# Changing a minibinder against an ArsR family regulator

A phenylalanine on the target, an ArsR family transcriptional regulator from Sebaldella, offered a binder both an aromatic ring to lean against and a backbone available for hydrogen bonding. It lay in a hydrophobic patch bordered by lysines and glutamates. All structures and binding effects described here were predicted by computation, and none was measured.

Target sequence: MISKILKCIAQEDVLRILNLINCKKTISEDELNEVLNMPSFEIHKHIKELINLEVIIDREIDRKEVYFFNSAFVKKFKFFEVLMNELENENLYVLDMRNLRK

Starting minibinder sequence: SSYKYIDALIAAAFASAKRKKSSKSIERIISLLSEIIDEIDDEDDFDELARVFASGDKAALRKFAKSMEKKYGPGLGKIFDKLIKVLFDDDDD

Computed backbone of the complex, before any changes:
């Protein structure tokens, strides 16, 4: 289980998604599409994988699909907070965060 | 079965990294750790690896890597070689 989670997370596109969720706490599909400049089907694929691994949760709020971290996952896997902190300081992910703020 | 050992292992690996992280370094560390976790099946080996990471001692990690290569095969030895390079920025081997 943890090995599958790590293999999923070990993809740059997935790390970019996770960083944006960490930055905004809840993020919509539209916001991900606007920032990541990757095909929408690839974003959906990664989101589906993250949901299946129980890393994130999707919910419909105000007729929008939004994503946020599964609190059970974050509590169970202490390494995840360390990883999110490492991503915040890296230049590529800093640029994504700036685009999110536009 | 113990998430605490794996969790501590991953946290210790990031803490032991001497080189400032880039997006490729972070991705590589995670990828290499996932391969190591797939190959090692003995809790005592995970405990020792976590202790070695926590020490921050490159020579201890090389020694541990040789023992893992003997026990699990040359493929795991290659994975450790790559990990040591990423963690300690060893340009000259």
């Amino acid at each position: 289980m943890i090995s599958k989670i790590l293999k999923c997370i070990a993809q740059e596109d997935v790390l970019r998604i996770l960083n944006l969720i960490n930055c905004k706490k809840t993020i919509s599909e539209d916001e991900l599409n606007e920032v990541l400049n990757m095909p929408s089907f690839e974003i959906h694929k990664h989101i589906k994988e993250l949901i299946n691994l129980e890393v994130i949760i999707d919910r419909e709020i105000d007729r929008k699909e939004v994503y946020f971290f599964n609190s059970a996952f974050v509590k169970k896997f202490k390494f995840f907070e360390v990883l999110m902190n490492e991503l915040e300081n890296e230049n590529l992910y800093v640029l994504d965060m700036r685009n999110l703020r536009k | 079965s113990s998430y605490k050992y794996i969790d501590a292992l991953i946290a210790a690996a990031f803490a032991s990294a001497k080189r400032k992280k880039s997006s490729k370094s972070i991705e590589r560390i995670i990828s290499l750790l996932s391969e190591i976790i797939d190959e090692i099946d003995d809790e005592d080996d995970f405990d020792e690896l976590a202790r070695v990471f926590a020490s921050g001692d490159k020579a201890a990690l090389r020694k541990f890597a040789k023992s893992m290569e003997k026990k699990y095969g040359p493929g795991l030895g290659k994975i450790f070689d790559k990990l040591i390079k990423v963690l300690f920025d060893d340009d000259d081997d």

The 93-residue binder met this patch with two helices. Its first helix lay against that phenylalanine, target Phe79, and its second ran past target Ser3, Leu6, Lys7 and Ala10. Each round changed the best design so far, called the reference, and was compared with it.

1. With K21R and S23H together, the design was predicted to bind about as tightly as the start. On the second helix, binder His23 reached beyond the serine's partner, target Tyr93, to Glu12, Glu90 and Leu92, with a backbone hydrogen bond to Glu90. In the binder's loop, Arg21 only grazed target Glu86, where the lysine had rested. Gain and loss may have cancelled, and neither change was kept.

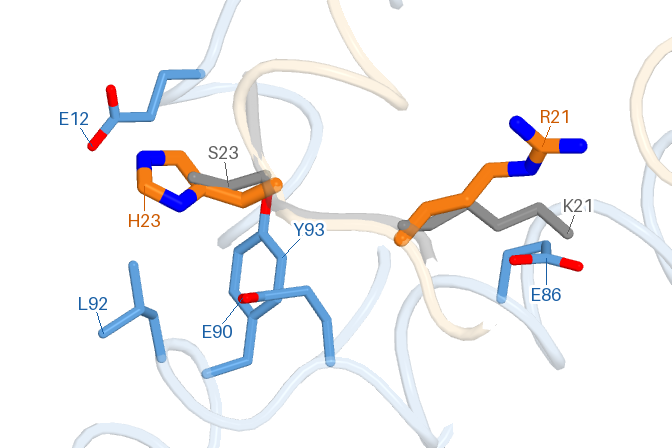
K21R and S23H near target Glu12, Glu86, Glu90 and Tyr93, with old side chains gray, new ones orange and target residues blue. Dashes in these pictures mark polar contacts in a single prediction; the text goes by what most predictions agree on, which may be fewer bonds.

2. I30M, on the second helix, left predicted binding essentially unchanged. Methionine covered target Leu6, Ala10 and Leu83 just as isoleucine had, suggesting that this hydrophobic spot accepted either shape. The starting design remained the reference.

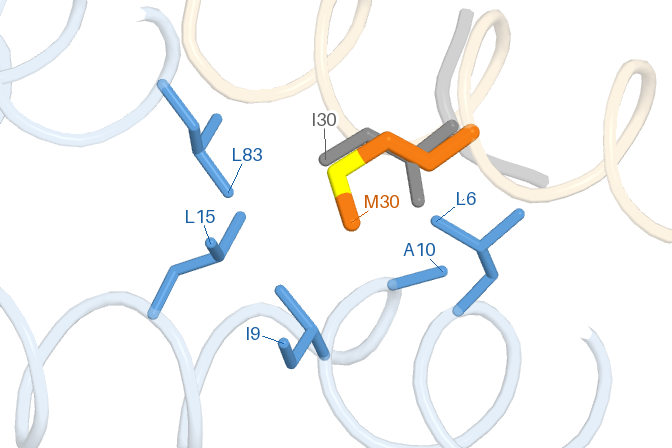
I30M among target Leu6, Ile9, Ala10, Leu15 and Leu83.

3. Y3E, early in the first helix, was predicted to boost binding greatly. The tyrosine had lain against target Met1, Lys76 and Phe77. Glutamate gave up Met1, kept Phe77 and formed a salt bridge with Lys76, so a complementary charge probably suited this edge better than a ring. Nearby, binder Ile10 gained target Ile2 and binder Ala11 gained target Phe79. This design became the reference.

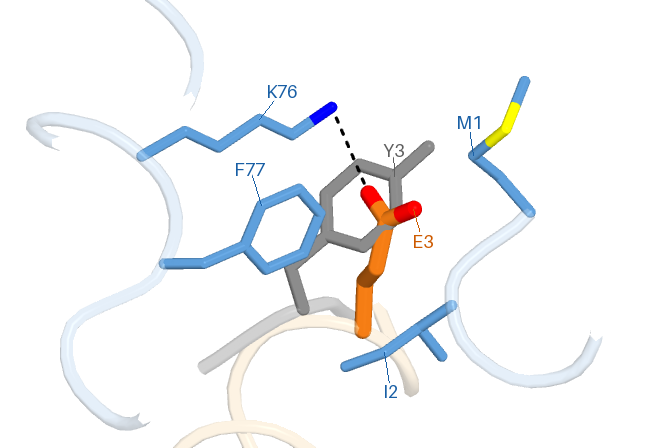
Y3E beside target Met1, Ile2, Lys76 and Phe77.

4. The I30Q variant was predicted to bind far more weakly and was dropped. In the reference, binder Ile30 sat among target Leu6, Ile9, Ala10, Leu15 and Leu83. The variant could not be placed reliably, so its contacts were unknown, but burying a polar amide among those side chains would plausibly be costly.

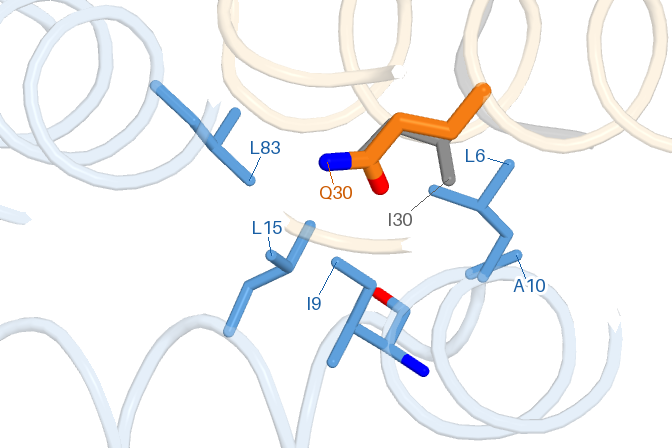
I30Q, laid onto the earlier design's pose, with target Leu6, Ile9, Ala10, Leu15 and Leu83.

5. S34W, farther along the second helix, was predicted to diminish binding sharply. The small serine had fitted against target Leu6, whereas tryptophan left the binder without a trustworthy position on the target. Its bulk may have held the helices apart. Serine stayed.

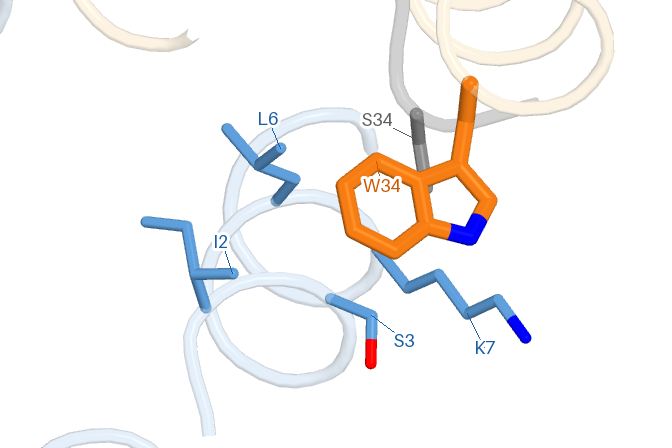
S34W near target Ile2, Ser3, Leu6 and Lys7.

6. Pairing I10L with F14A on the first helix gave a design predicted to bind much more weakly. Binder Ile10 had touched target Ile2, Leu6 and Phe79, and binder Phe14 had touched target Leu83 and Glu86. No dependable complex emerged. Reshaping one hydrophobic side chain while shortening another may have spoiled the fit, but their effects could not be separated, and both were discarded.

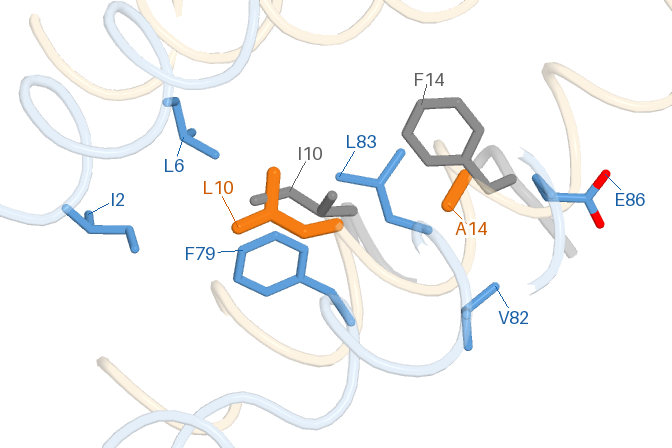
I10L and F14A with target Ile2, Leu6, Phe79, Leu83 and Glu86.

7. I10A alone was predicted to diminish binding greatly. Alanine still met target Phe79 but fell short of Ile2 and Leu6. Binder Ile6 picked up target Leu6, Phe77 and Phe79 without making up the loss, suggesting that the space at position 10 needed a larger hydrophobic side chain. Isoleucine was retained.

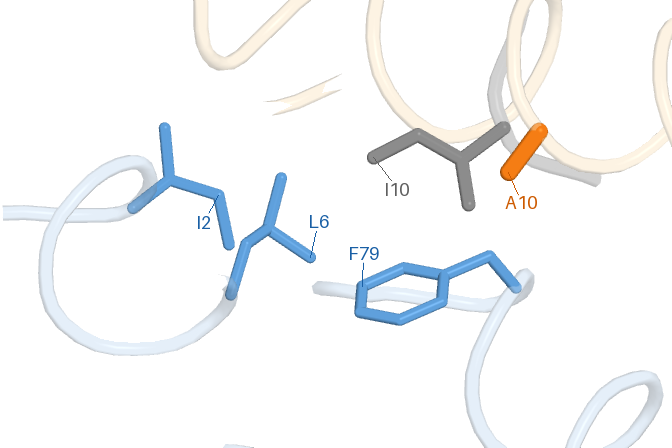
I10A facing target Ile2, Leu6 and Phe79.

8. With E27F and S31D on its second helix, the binder was predicted to bind far more weakly. Binder Glu27 had lain along target Ala10, Gln11 and the like-charged Glu12; phenylalanine turned instead to target Leu15 and Leu87. Position 31 only brushed target Ala10 before and after. Binder Ile10 lost target Ile2 and Leu6, perhaps because the ring disturbed the seating, though the aspartate could also have contributed. Neither change was kept.

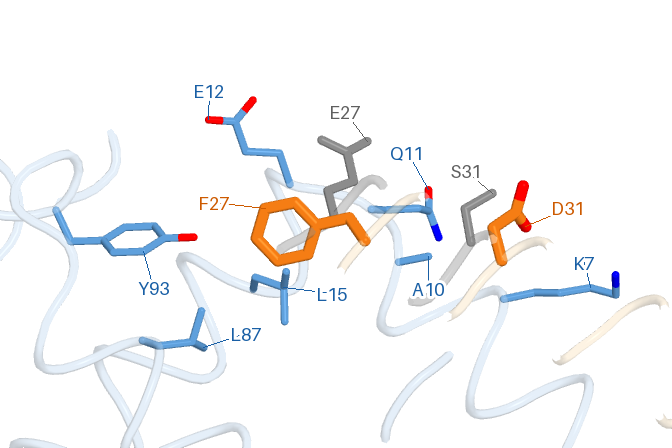
E27F and S31D near target Ala10, Gln11, Glu12, Leu15 and Leu87.

9. S34Y was predicted to diminish binding severely. As with tryptophan, the modelled complex was too uncertain to read. The likeliest explanation was again a lack of room for a ring where binder Ser34 met target Leu6, and the reference stood.

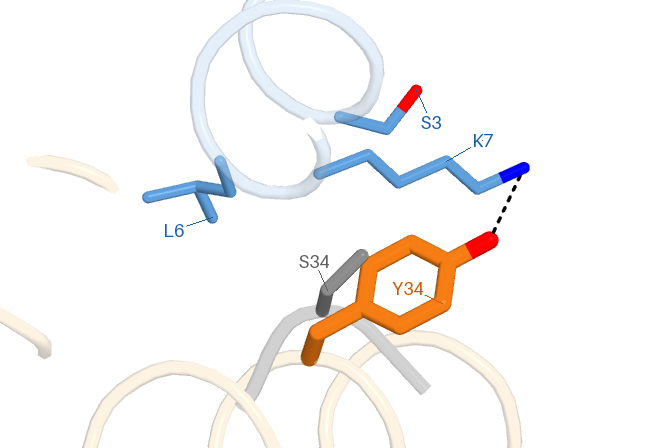
S34Y beside target Ser3, Leu6 and Lys7.

10. After D7E, on the first helix, the design was predicted to bind more weakly. Aspartate had nestled against target Phe77 and Lys78 while hydrogen bonding to the backbone of Lys78 and Phe79. Glutamate lost those bonds and lay against target Phe79 and Val82. The binder shifted, breaking the salt bridge from its Glu3 to target Lys76. Since the charge was the same, length seemed to matter, and aspartate stayed.

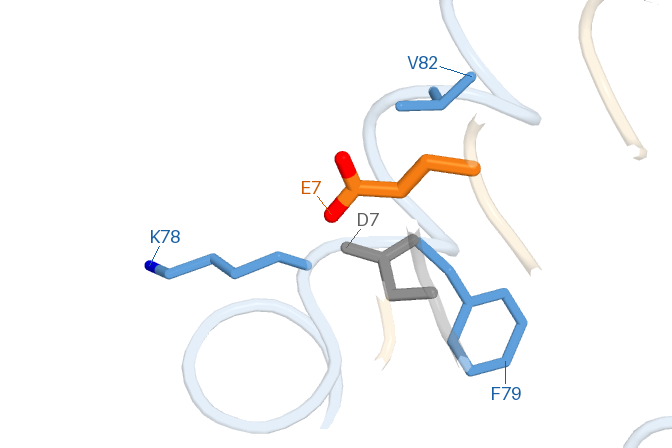
D7E, with the old binder laid onto the new pose, near target Lys78, Phe79 and Val82.

11. F14L made no appreciable difference to predicted binding. Leucine kept the phenylalanine's contact with target Leu83 and exchanged Glu86 for Val82. An aliphatic side chain apparently served as well as a ring here, but the change was not carried forward.

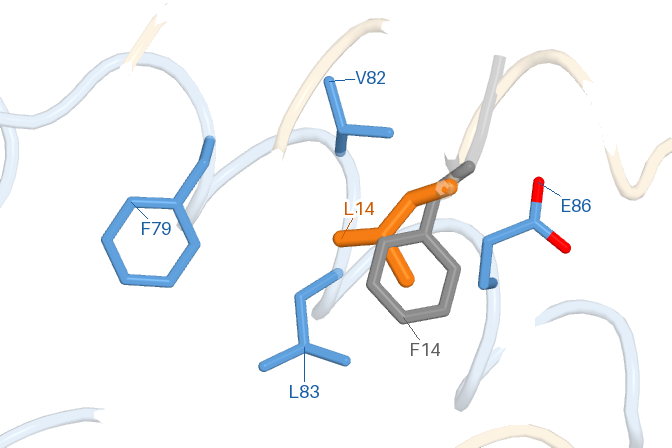
F14L alongside target Phe79, Val82, Leu83 and Glu86.

12. The E3M variant was predicted to bind much more weakly. Methionine preserved the contact with target Phe77 but could not form the salt bridge to Lys76. With both tyrosine and methionine well behind glutamate, the negative charge looked like the useful feature, and binder Glu3 remained.

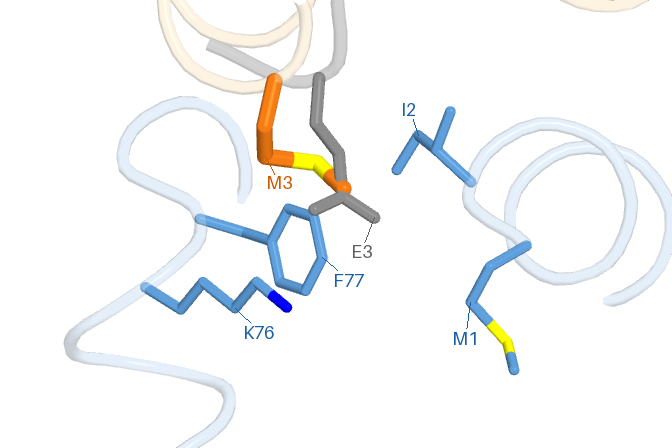
E3M next to target Met1, Ile2, Lys76 and Phe77.

13. A11V, on the first helix, was predicted to boost binding. Alanine had reached only target Phe79, while valine also met Lys78 and Val82. Its branched side chain probably covered more nonpolar surface, outweighing losses such as the contact between binder Ile10 and target Ile2. The new reference carried Y3E and A11V.

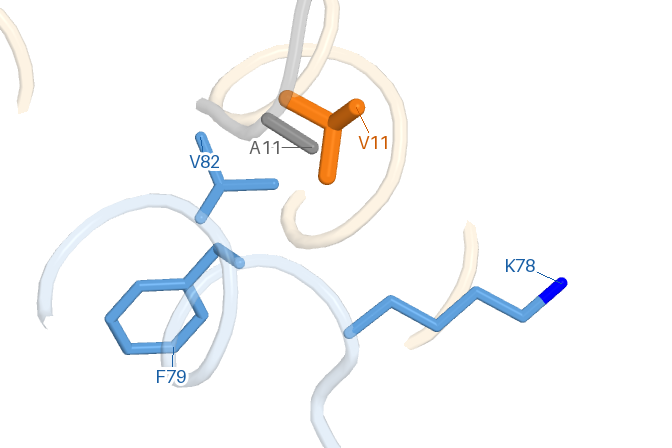
A11V with target Lys78, Phe79 and Val82.

14. Combining E27V and I30M produced a design predicted to bind more tightly. Valine lay along target Ala10, Gln11 and Glu12 without bringing a negative charge close to Glu12, which now hydrogen bonded to binder Ser23. Methionine kept the isoleucine's partners and added target Leu15. The neutral result for I30M in round 2 hinted that relieving repulsion mattered, but that was on a different reference, so the credit stayed with the pair. Both changes entered the reference.

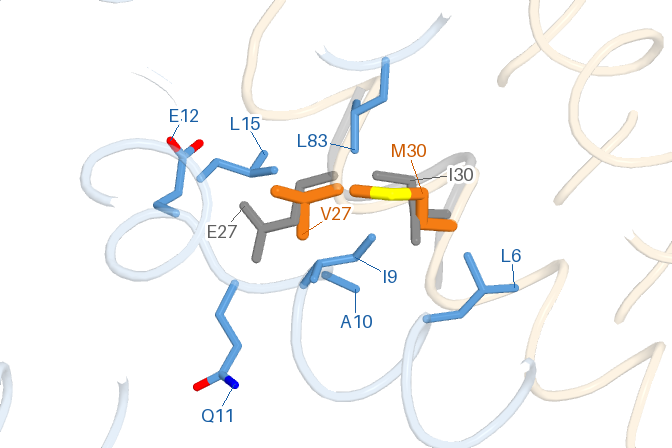
E27V and I30M among target Leu6, Ala10, Gln11, Glu12, Leu15 and Leu83.

15. With S34A, the design was predicted to bind about as well as the reference. Alanine lost the serine's backbone hydrogen bond with target Ser3 but sat against Ser3, Leu6 and Lys7. Small size therefore seemed more important than that bond. The reference was left as it was.

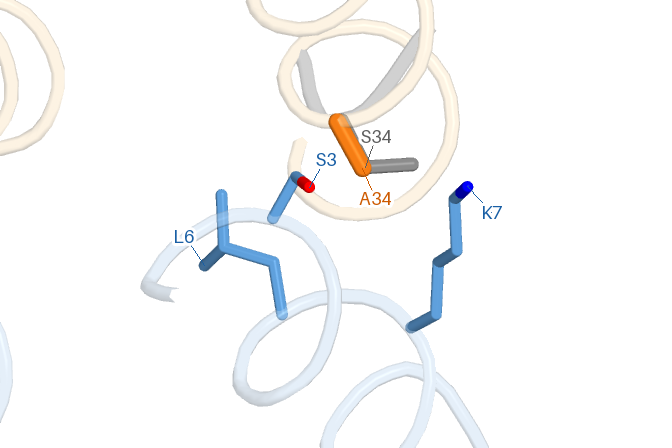
S34A facing target Ser3, Leu6 and Lys7.

16. S34L was predicted to diminish binding. Leucine touched target Ser3, Leu6 and Lys7, as alanine had, but elsewhere binder Ile10 lost target Ile2, binder Met30 lost target Leu15, and binder Lys21 lost its salt bridge to target Glu86. Extra bulk may have nudged the binder out of place, a milder form of the problem inferred for the rings. The change was set aside.

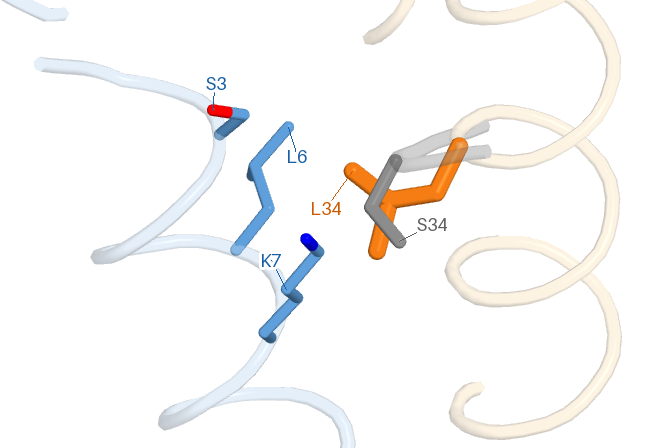
S34L against target Ser3, Leu6 and Lys7.

17. Together, F14L and S31A left predicted binding about level. Binder Leu14 kept target Val82 and added Leu83, while binder Ala31, like the serine before it, scarcely reached target Ala10. This agreed with round 11 and suggested that position 31 contributed little with either small residue. Neither change was adopted.

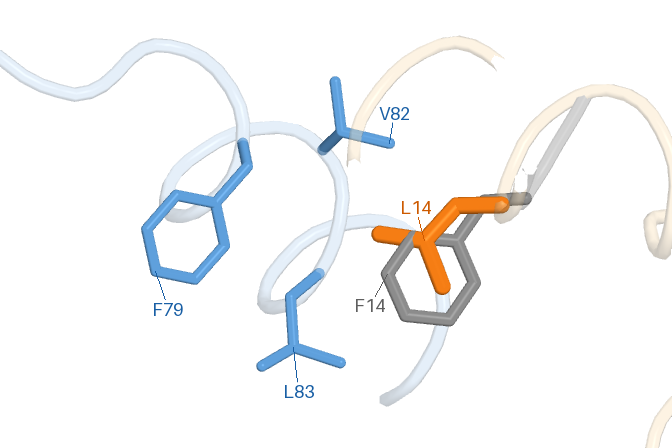
F14L near target Phe79, Val82 and Leu83.

18. With I6W on the first helix, the design was predicted to bind more weakly. Tryptophan met target Ile2 just as isoleucine had, and binder Ile37 gained a contact with that same residue. The contacts did not explain the decline. Isoleucine was kept.

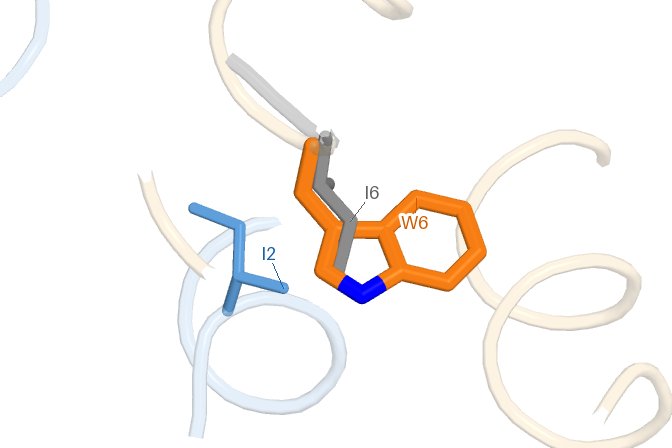
I6W beside target Ile2.

19. V27Y was predicted to diminish binding greatly and was not kept. Tyrosine left the valine's partners, target Ala10, Gln11 and Glu12, to touch Leu15 and hydrogen bond with Tyr93. Binder Ser23 lost its hydrogen bond to target Glu12, and binder Lys21 its salt bridge to target Glu86. As suspected in round 8, a ring here seemed to find room only at the expense of other contacts.

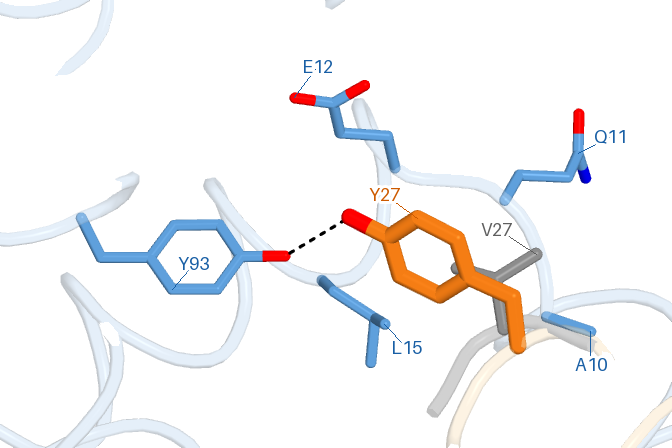
V27Y with target Ala10, Gln11, Glu12, Leu15 and Tyr93.

The best design overall was the reference from round 14, carrying Y3E, A11V, E27V and I30M. It was predicted to bind far more tightly than the start, and its interface was modelled with confidence.

Final sequence: SSEKYIDALIVAAFASAKRKKSSKSIVRIMSLLSEIIDEIDDEDDFDELARVFASGDKAALRKFAKSMEKKYGPGLGKIFDKLIKVLFDDDDD

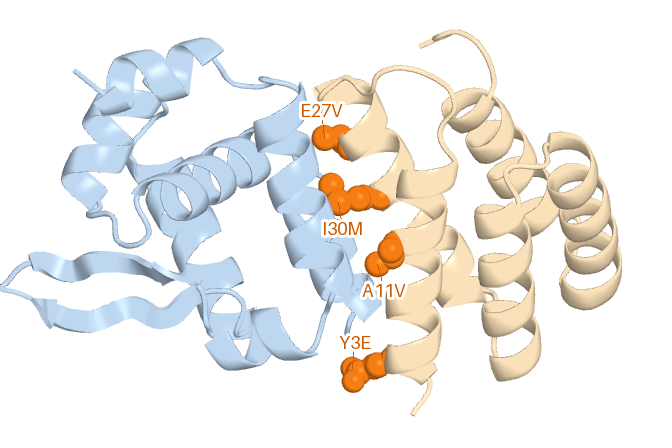
The whole final complex, with the target pale blue, the binder pale orange and the side chains that differ from the start as orange spheres.

On the binder's first helix, the predictions favored glutamate at position 3, paired with target Lys76, and the shorter aspartate at position 7, bonded to the backbone of target Lys78 and Phe79. They also favored branched hydrophobic side chains around target Phe79, with isoleucine at position 10 and valine at 11. Position 14 accepted either phenylalanine or leucine.

On the second helix, they favored valine at position 27, beside target Glu12, together with methionine at 30, in the hydrophobic patch around target Leu6 and Leu83. Position 34 did best with serine or alanine. The choices to avoid, as judged by predicted binding, were an uncharged residue at 3, tryptophan at 6, a longer acid at 7, alanine at 10, an aromatic ring at 27, a polar amide at 30 and a bulky side chain at 34.